The target was a DUF1488 family protein from Pigmentiphaga litoralis.

Target sequence: MTNQTAAGNTPVVDGTGVRFTLFHDTRGPVVVEIARSTLRRIFQARSDAPDDLLDAYVNHQARIHQVATVKVPSDGMLLLSDGDFASNPPNPSHS

Starting nanobody, numbered sequentially along the chain: QVQLQESGGGLVQPGGSLRLSCAASGSIFSIRDAGWYRQAPGKQRELVAAISGDGGTKYADSVKGRFTISRDNAKNTVYLQMNSLKPEDTAVYYCTAVFQNLPQKYWGQGTQVTVSS

Computed backbone of the complex, before any changes:
Amino acid sequence: MTNQTAAGNTPVVDGTGVRFTLFHDTRGPVVVEIARSTLRRIFQARSDAPDDLLDAYVNHQARIHQVATVKVPSDGMLLLSDGDFASNPPNPSHS
Amino acid sequence: QVQLQESGGGLVQPGGSLRLSCAASGSIFSIRDAGWYRQAPGKQRELVAAISGDGGTKYADSVKGRFTISRDNAKNTVYLQMNSLKPEDTAVYYCTAVFQNLPQKYWGQGTQVTVSS
């Protein structure tokens, strides 16, 4: 359990997925949602049950936060989905 | 409507202290996550300190050990205690918050802090 000296982030599971707040260096707090389907398909959540979704988020938190930091929009809530987590960066279309 | 109002800024000599306050009004919901950003003229706004709903804190390296963020949930207010102030801390300081059950972020209007001999 994270204590008072660590930068805490208390994720909340809802019907859409897992929601958390990221403090961006320049743009302020960003409310981020990672889709339920993405946690299932990309991060191997065992089921749609809240505990399983949360476990998948926690187990991959560093990668999820890194991608969220890069994708930050100018306004509004950020949604992360499968495309944000491609395993191989796409090459020019000669492949 | 929901507003964040900063107070406590001003002119102070190097080595001095100030305490900034950020009070929420117009909302029936508590502050969930809050932070202080600052912007000096001609510079990008930067994170100074943040406090999350679980009590975790985060500080810019330039202020660690000198600044302390805290909150009073009964007053729906967030504080920034600023000690050992330097001329480099001169900026407009902005409070920001996300409230329980609301997805959008809110910003205060800013309060000027000037550290000068």

All structures and binding effects described here were computed, and would need to be confirmed by experiment.

The first candidate, P103V in the binder's CDR3, gave a predicted gain over the starting design. Pro103 had only grazed target Val31, whereas valine packed against both Val31 and Met77 of the target. Its branched, nonpolar side chain probably suited this hydrophobic patch better than the proline ring. This candidate became the reference, the best design so far and the basis for further mutations.

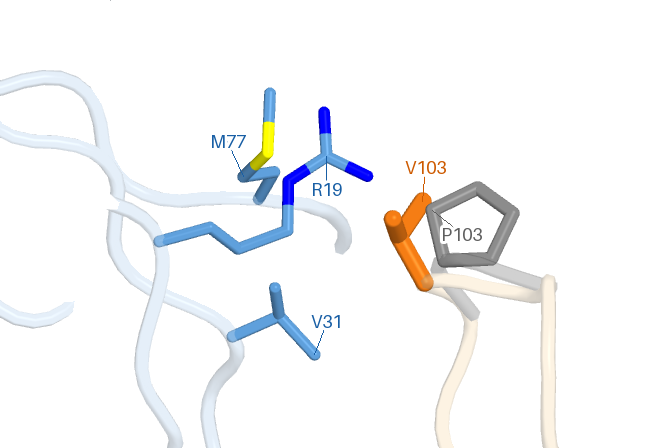
P103V beside target Arg19, Val31 and Met77, with the old side chain in gray, the new one in orange and target residues in blue. Dashes in these pictures mark polar contacts in a single prediction; the discussion ignores those that don't recur across predictions.

With Q100I/K105V, also in CDR3, the modelled interface improved. Binder position 100 made no lasting contact as either residue. Val105 kept the lysine's packing on target Pro29, a natural partner for a nonpolar group, but gave up a hydrogen bond to the backbone of target Arg27. Nearby contacts shifted, with binder Asp33 gaining a hydrogen bond to the target's Thr10 backbone. Neither mutation could be credited alone, and both were carried forward.

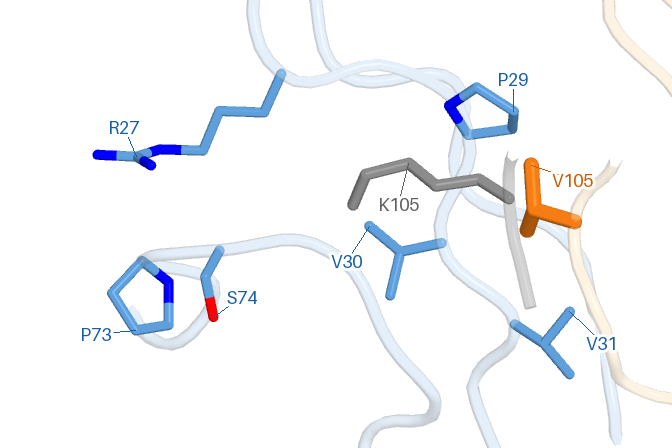
K105V near target Arg27, Pro29, Val30 and Val31.

I31R/G55W/N101W brought a predicted gain and a shift in the binding pose. None of the old residues had held a steady contact. Now Arg31 in CDR1 packed on target Ala7, and Trp101 in CDR3 on target Val12 and Asp14. Trp55 in CDR2 lay against target Pro11 and Val58 and hydrogen-bonded to the target's Thr10 backbone. Binder Lys58 also formed a salt bridge with target Asp25. The benefit could have come from the larger side chains, the new pose or both. All three mutations entered the reference.

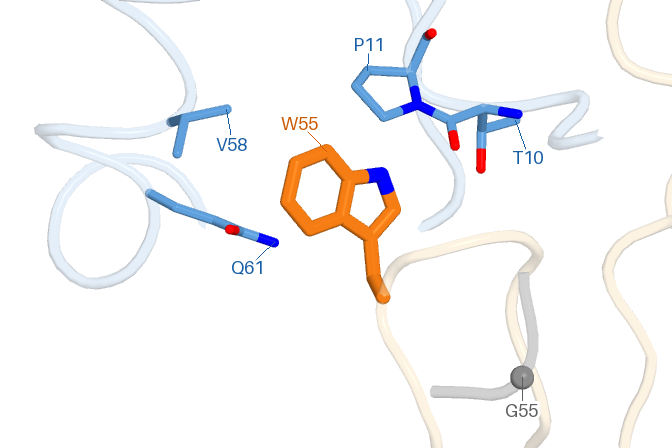
G55W near target Thr10, Pro11, Val58 and Gln61, with the old binder laid onto the new pose.

G35T/V98I/V103P caused a large predicted loss. The complex could not be modelled with confidence, so no new contacts could be interpreted. In the reference, Gly35 in CDR1 sat at the edge of target Phe23, and Val98 in CDR3 packed on target Thr21 and Pro29. Enlarging both may have crowded the interface, while restoring Pro103 undid an earlier gain. The candidate was dropped.

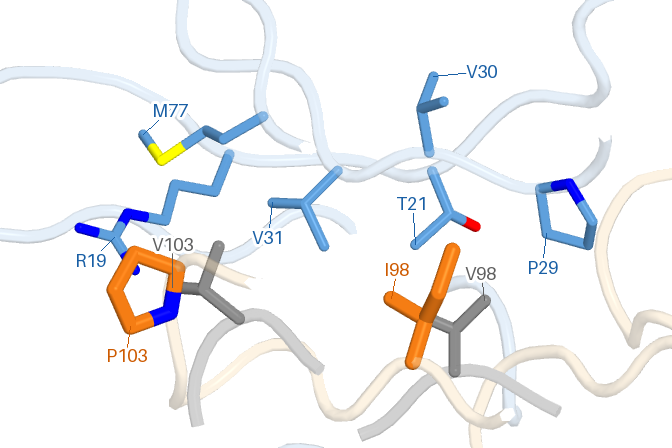
V98I and V103P near target Thr21, Pro29, Val31 and Met77.

A34I in CDR1 left the modelled interface about as good as the reference. Isoleucine, like alanine, only brushed target Phe23, so its extra bulk added little there. Binder Trp101 gained packing on target Arg19 and the binder's Lys58 salt bridge disappeared, with no clear net effect. The reference stood.

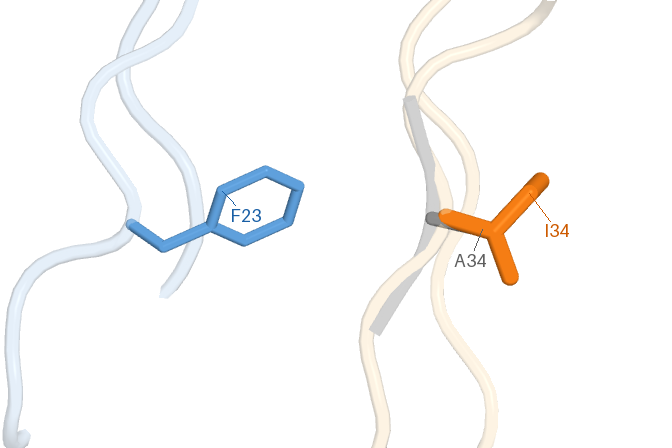
A34I beside target Phe23.

Under D54I/Q104F, the modelled interface deteriorated. Ile54 in CDR2 packed on target Pro11 and Tyr57, where aspartate had made no stable contact, while position 104 in CDR3 remained unengaged. Binder Asp33, however, lost its hydrogen bond to target Thr10. The new packing may have disturbed a more useful polar interaction, and neither mutation was kept.

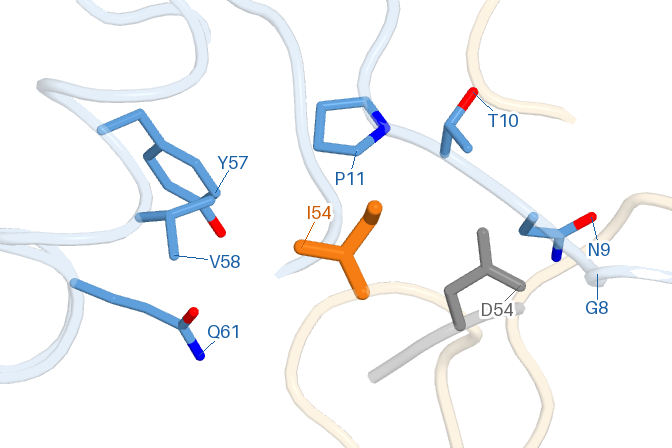
D54I near target Thr10, Pro11, Tyr57 and Val58.

The CDR1 pair I28M/A34S made no appreciable predicted difference. Binder position 28 had no settled contact before or after, and Ser34 merely skimmed target Phe23. Since serine and isoleucine were both tolerated, position 34 appeared to contribute little directly. The reference was retained.

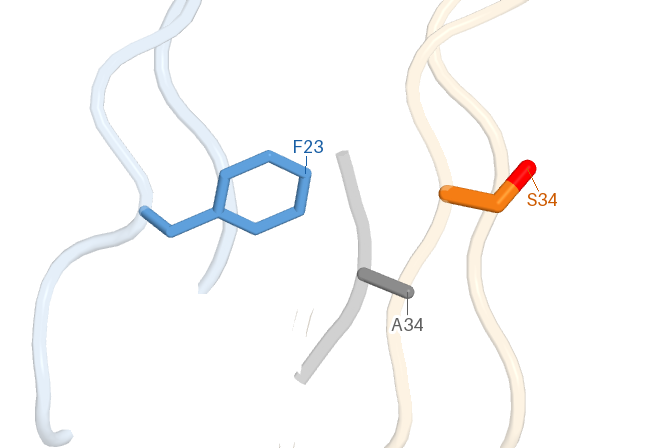
A34S beside target Phe23.

R32Q, again in CDR1, was predicted to be neutral and was not adopted. Binder Arg32 had hydrogen-bonded to the target's Thr10 backbone in the starting design, but it had no steady partner in the reference. Glutamine found none either, which probably explained why the positive charge was dispensable.

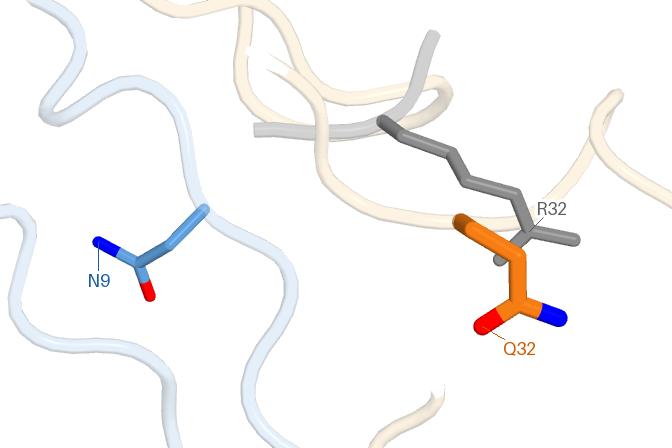
R32Q near target Asn9.

With R32V/A34L/W101V, the modelled interface held level. Binder Val32 stayed unengaged and Leu34 hardly met target Phe23. Val101 lost the tryptophan's packing on target Val12 and Asp14, but its backbone hydrogen-bonded to target Arg19, and binder Asp33 and Ser52 picked up target Asn9. These contacts may have compensated for the missing ring. The reference did not change.

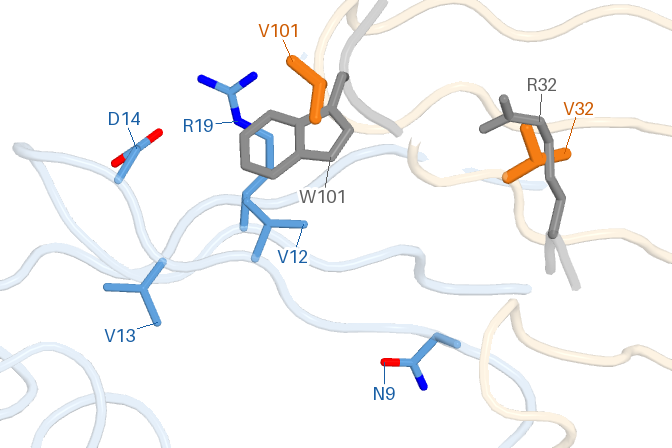
W101V and R32V near target Asn9, Val12, Asp14 and Arg19.

D33H/V105F produced a large predicted loss. Asp33 in CDR1 had hydrogen-bonded to target Thr10 and Thr21 while packing on both and on target Phe23. Histidine preserved the packing but neither bond. Binder Phe105 reached beyond target Pro29 to Val30, Val31 and Gly76, yet that did not rescue the candidate, which was discarded. A carboxylate is a good acceptor for threonine hydroxyls, so its removal was a plausible cause, though the bulky phenylalanine could also have contributed.

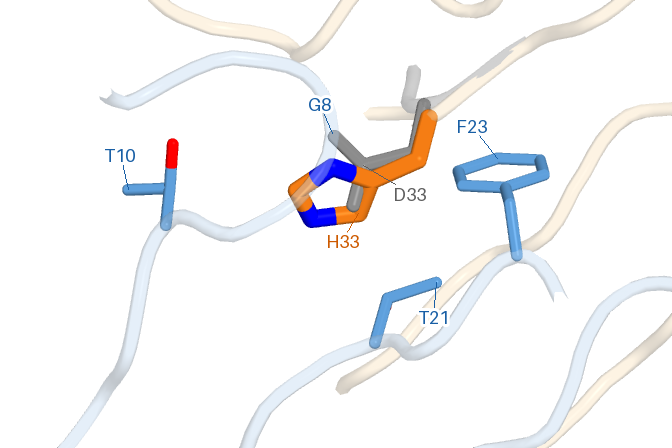
D33H near target Thr10, Thr21 and Phe23, with the old binder laid onto the new pose.

S30L/R32Y/D33Y made the modelled interface deteriorate sharply, and was rejected. Binder positions 30 and 32 lacked steady contacts in both designs. Tyr33 packed on the same target residues as aspartate and hydrogen-bonded to the target's Thr10 backbone, but the bond to target Thr21 was gone. An aromatic ring apparently could not stand in for the compact carboxylate, although this mutation was not isolated.

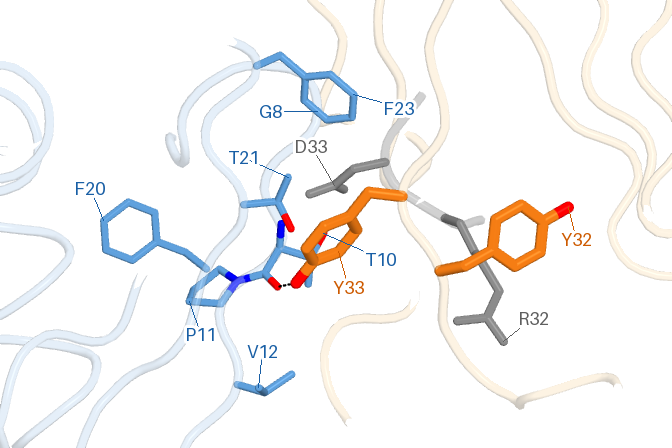
D33Y and R32Y near target Thr10, Pro11, Thr21 and Phe23.

For D33G/A50E, the result was a predicted loss. Glycine removed the hydrogen bonds and nearly all the packing at binder position 33. Glu50 in CDR2 still packed on target Phe23, as alanine had, but placed a charge beside a nonpolar ring. The binder's Lys58 salt bridge also vanished. Either mutation could have been costly, and both were set aside.

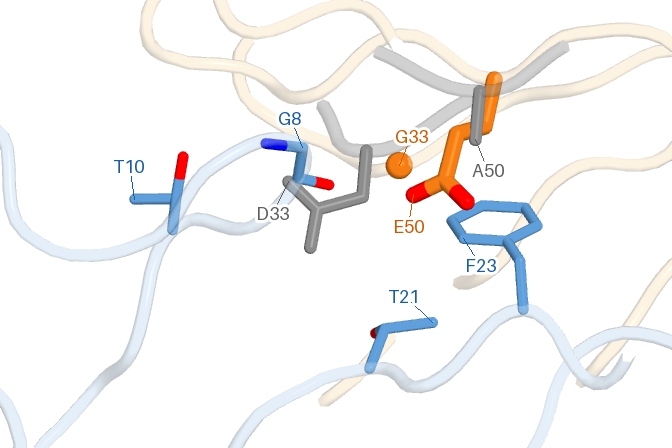
D33G and A50E near target Thr10, Thr21 and Phe23.

D33G/D54G/V103T led to a large predicted loss and was not kept. Binder Gly33 again retained only a faint contact with target Phe23. Gly54 made a backbone hydrogen bond to target Thr10, and Thr103 added a hydrogen bond to target Arg19 while preserving the valine's packing. These new bonds did not seem to replace those of Asp33. The added glycines may also have loosened the loops.

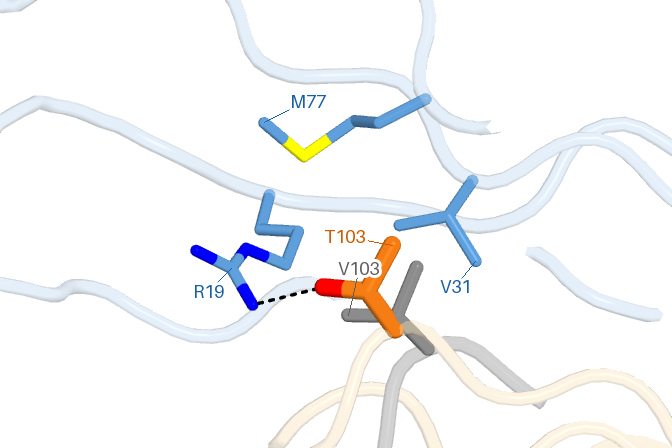
V103T beside target Arg19, Val31 and Met77.

W55N/W101F left the predicted binding essentially unchanged, so the reference remained. Binder Asn55 lost the tryptophan's contacts, while Phe101 kept packing on target Val12 and made a backbone hydrogen bond to target Arg19. Binder Asp33 and Ser52 moved against target Asn9. Neither tryptophan therefore looked essential, perhaps because neighboring residues could take up other contacts.

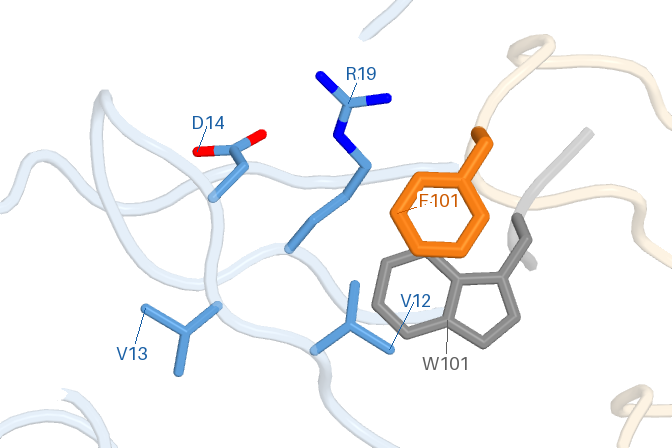
W101F near target Val12, Val13, Asp14 and Arg19.

When V98L was tried alone, the modelled interface deteriorated, and valine was retained. Leucine kept the packing on target Thr21 and Pro29 and extended it to target Val30 and Val31. The contacts alone did not explain the loss. Valine's shorter, beta-branched shape may simply have fitted this site better.

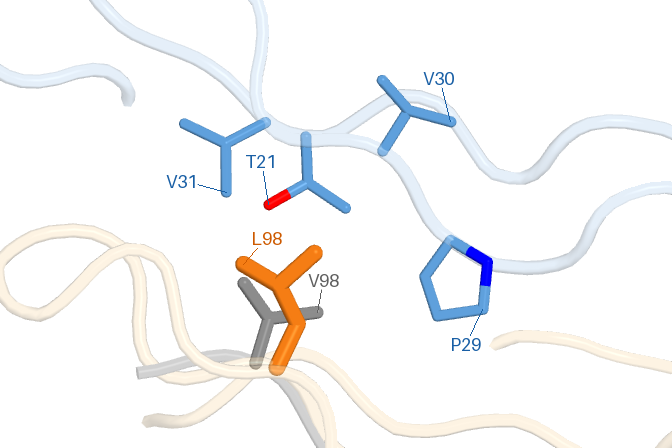
V98L beside target Thr21, Pro29, Val30 and Val31.

G35F resulted in a large predicted loss. The new ring packed on target Phe23 and Pro29, but binder Asp33 lost its hydrogen bond to target Thr21 and its packing on that residue and target Phe23. The phenylalanine seemed to displace a valuable neighbor, suggesting that glycine left room the interface needed. Gly35 stayed in the reference.

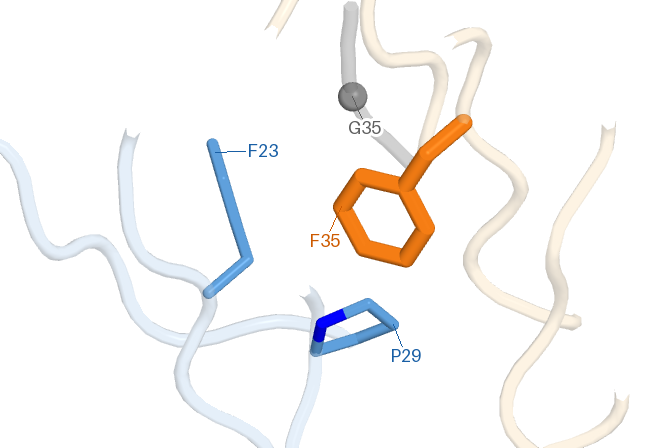
G35F against target Phe23 and Pro29.

With R31E/D33H/D54G, the modelled interface deteriorated severely. Binder Glu31 lost the arginine's contact with target Ala7, and Gly54 scarcely reached target Thr10. His33 packed on target Asn9, Thr10, Thr21 and Phe23, but again made none of the aspartate's hydrogen bonds. This fitted a need for polar pairing at position 33, though the other mutations may have shared the blame. None was adopted.

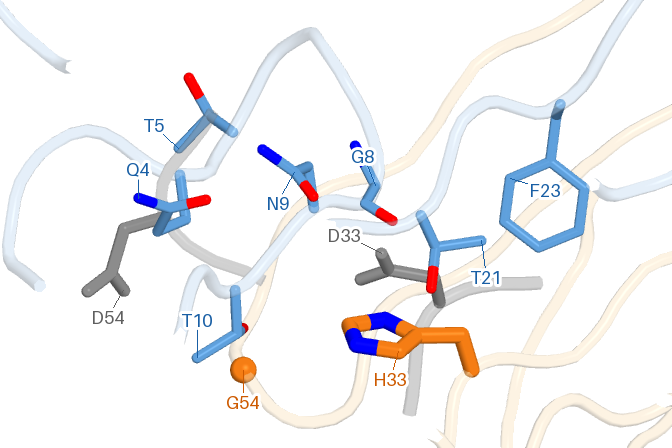
D33H and D54G near target Asn9, Thr10, Thr21 and Phe23.

D33S/V98T gave a predicted loss and was discarded. Binder Ser33 packed on target Thr21 and Phe23 but made no hydrogen bonds, perhaps because it was too short. Thr98 kept the valine's packing and supplied its own hydrogen bond to target Thr21. Offering that threonine a different partner was apparently not enough to replace the aspartate.

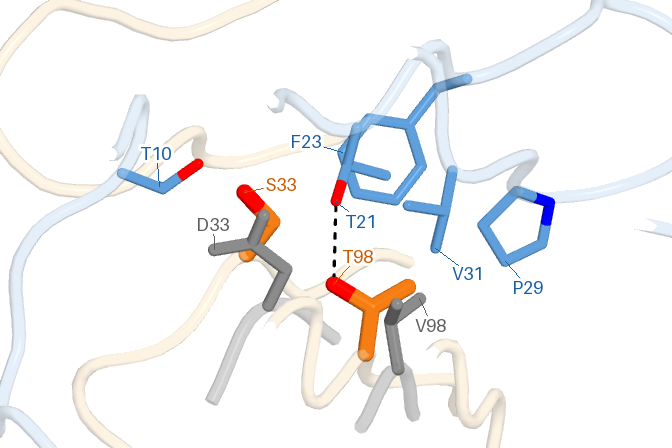
D33S and V98T near target Thr10, Thr21, Phe23 and Pro29.

The best design overall was the reference reached with the third candidate, carrying I31R/G55W/Q100I/N101W/P103V/K105V. It showed a large predicted gain over the starting nanobody, and its interface was modelled with confidence.

Final sequence: QVQLQESGGGLVQPGGSLRLSCAASGSIFSRRDAGWYRQAPGKQRELVAAISGDWGTKYADSVKGRFTISRDNAKNTVYLQMNSLKPEDTAVYYCTAVFIWLVQVYWGQGTQVTVSS

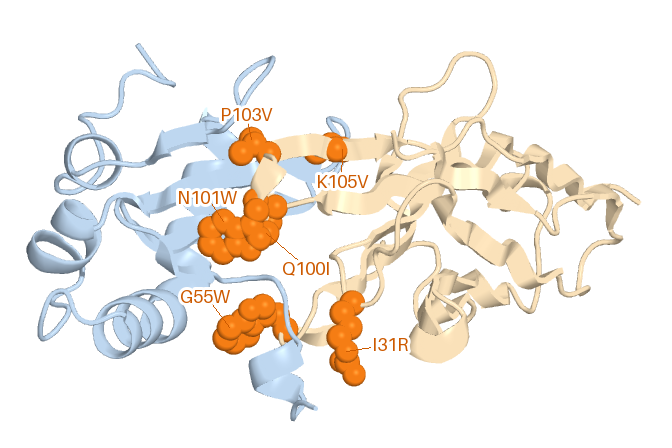
The final complex, with the target in pale blue, the binder in pale orange and side chains that differ from the start as orange spheres.

Against this target, the predictions favored a compact polar anchor beside closely fitted nonpolar packing. The anchor was binder Asp33, hydrogen-bonded to target Thr10 and Thr21 and resting on target Phe23. Every candidate that replaced it fared worse, although each also carried other mutations. In CDR3, the favored side chains were modest and hydrophobic: Val98 on target Thr21 and Pro29, Val103 on target Val31 and Met77, and Val105 on target Pro29. Binder Ile100, initially unengaged, packed on target Thr10, Arg19, Phe20 and Val31 in the final model.

The binder's framework residues Tyr37, Arg45, Leu47 and Trp107 held the target loop from His24 to Pro29 through backbone hydrogen bonds and packing, but were never varied. Binder positions 32 and 34 were permissive, and the tryptophans at 55 and 101 could be exchanged for smaller residues without a clear predicted cost. The predictions argued against replacing Asp33, adding bulk at Gly35, lengthening Val98, or pursuing extra packing at the expense of the hydrogen bonds to the target's threonines.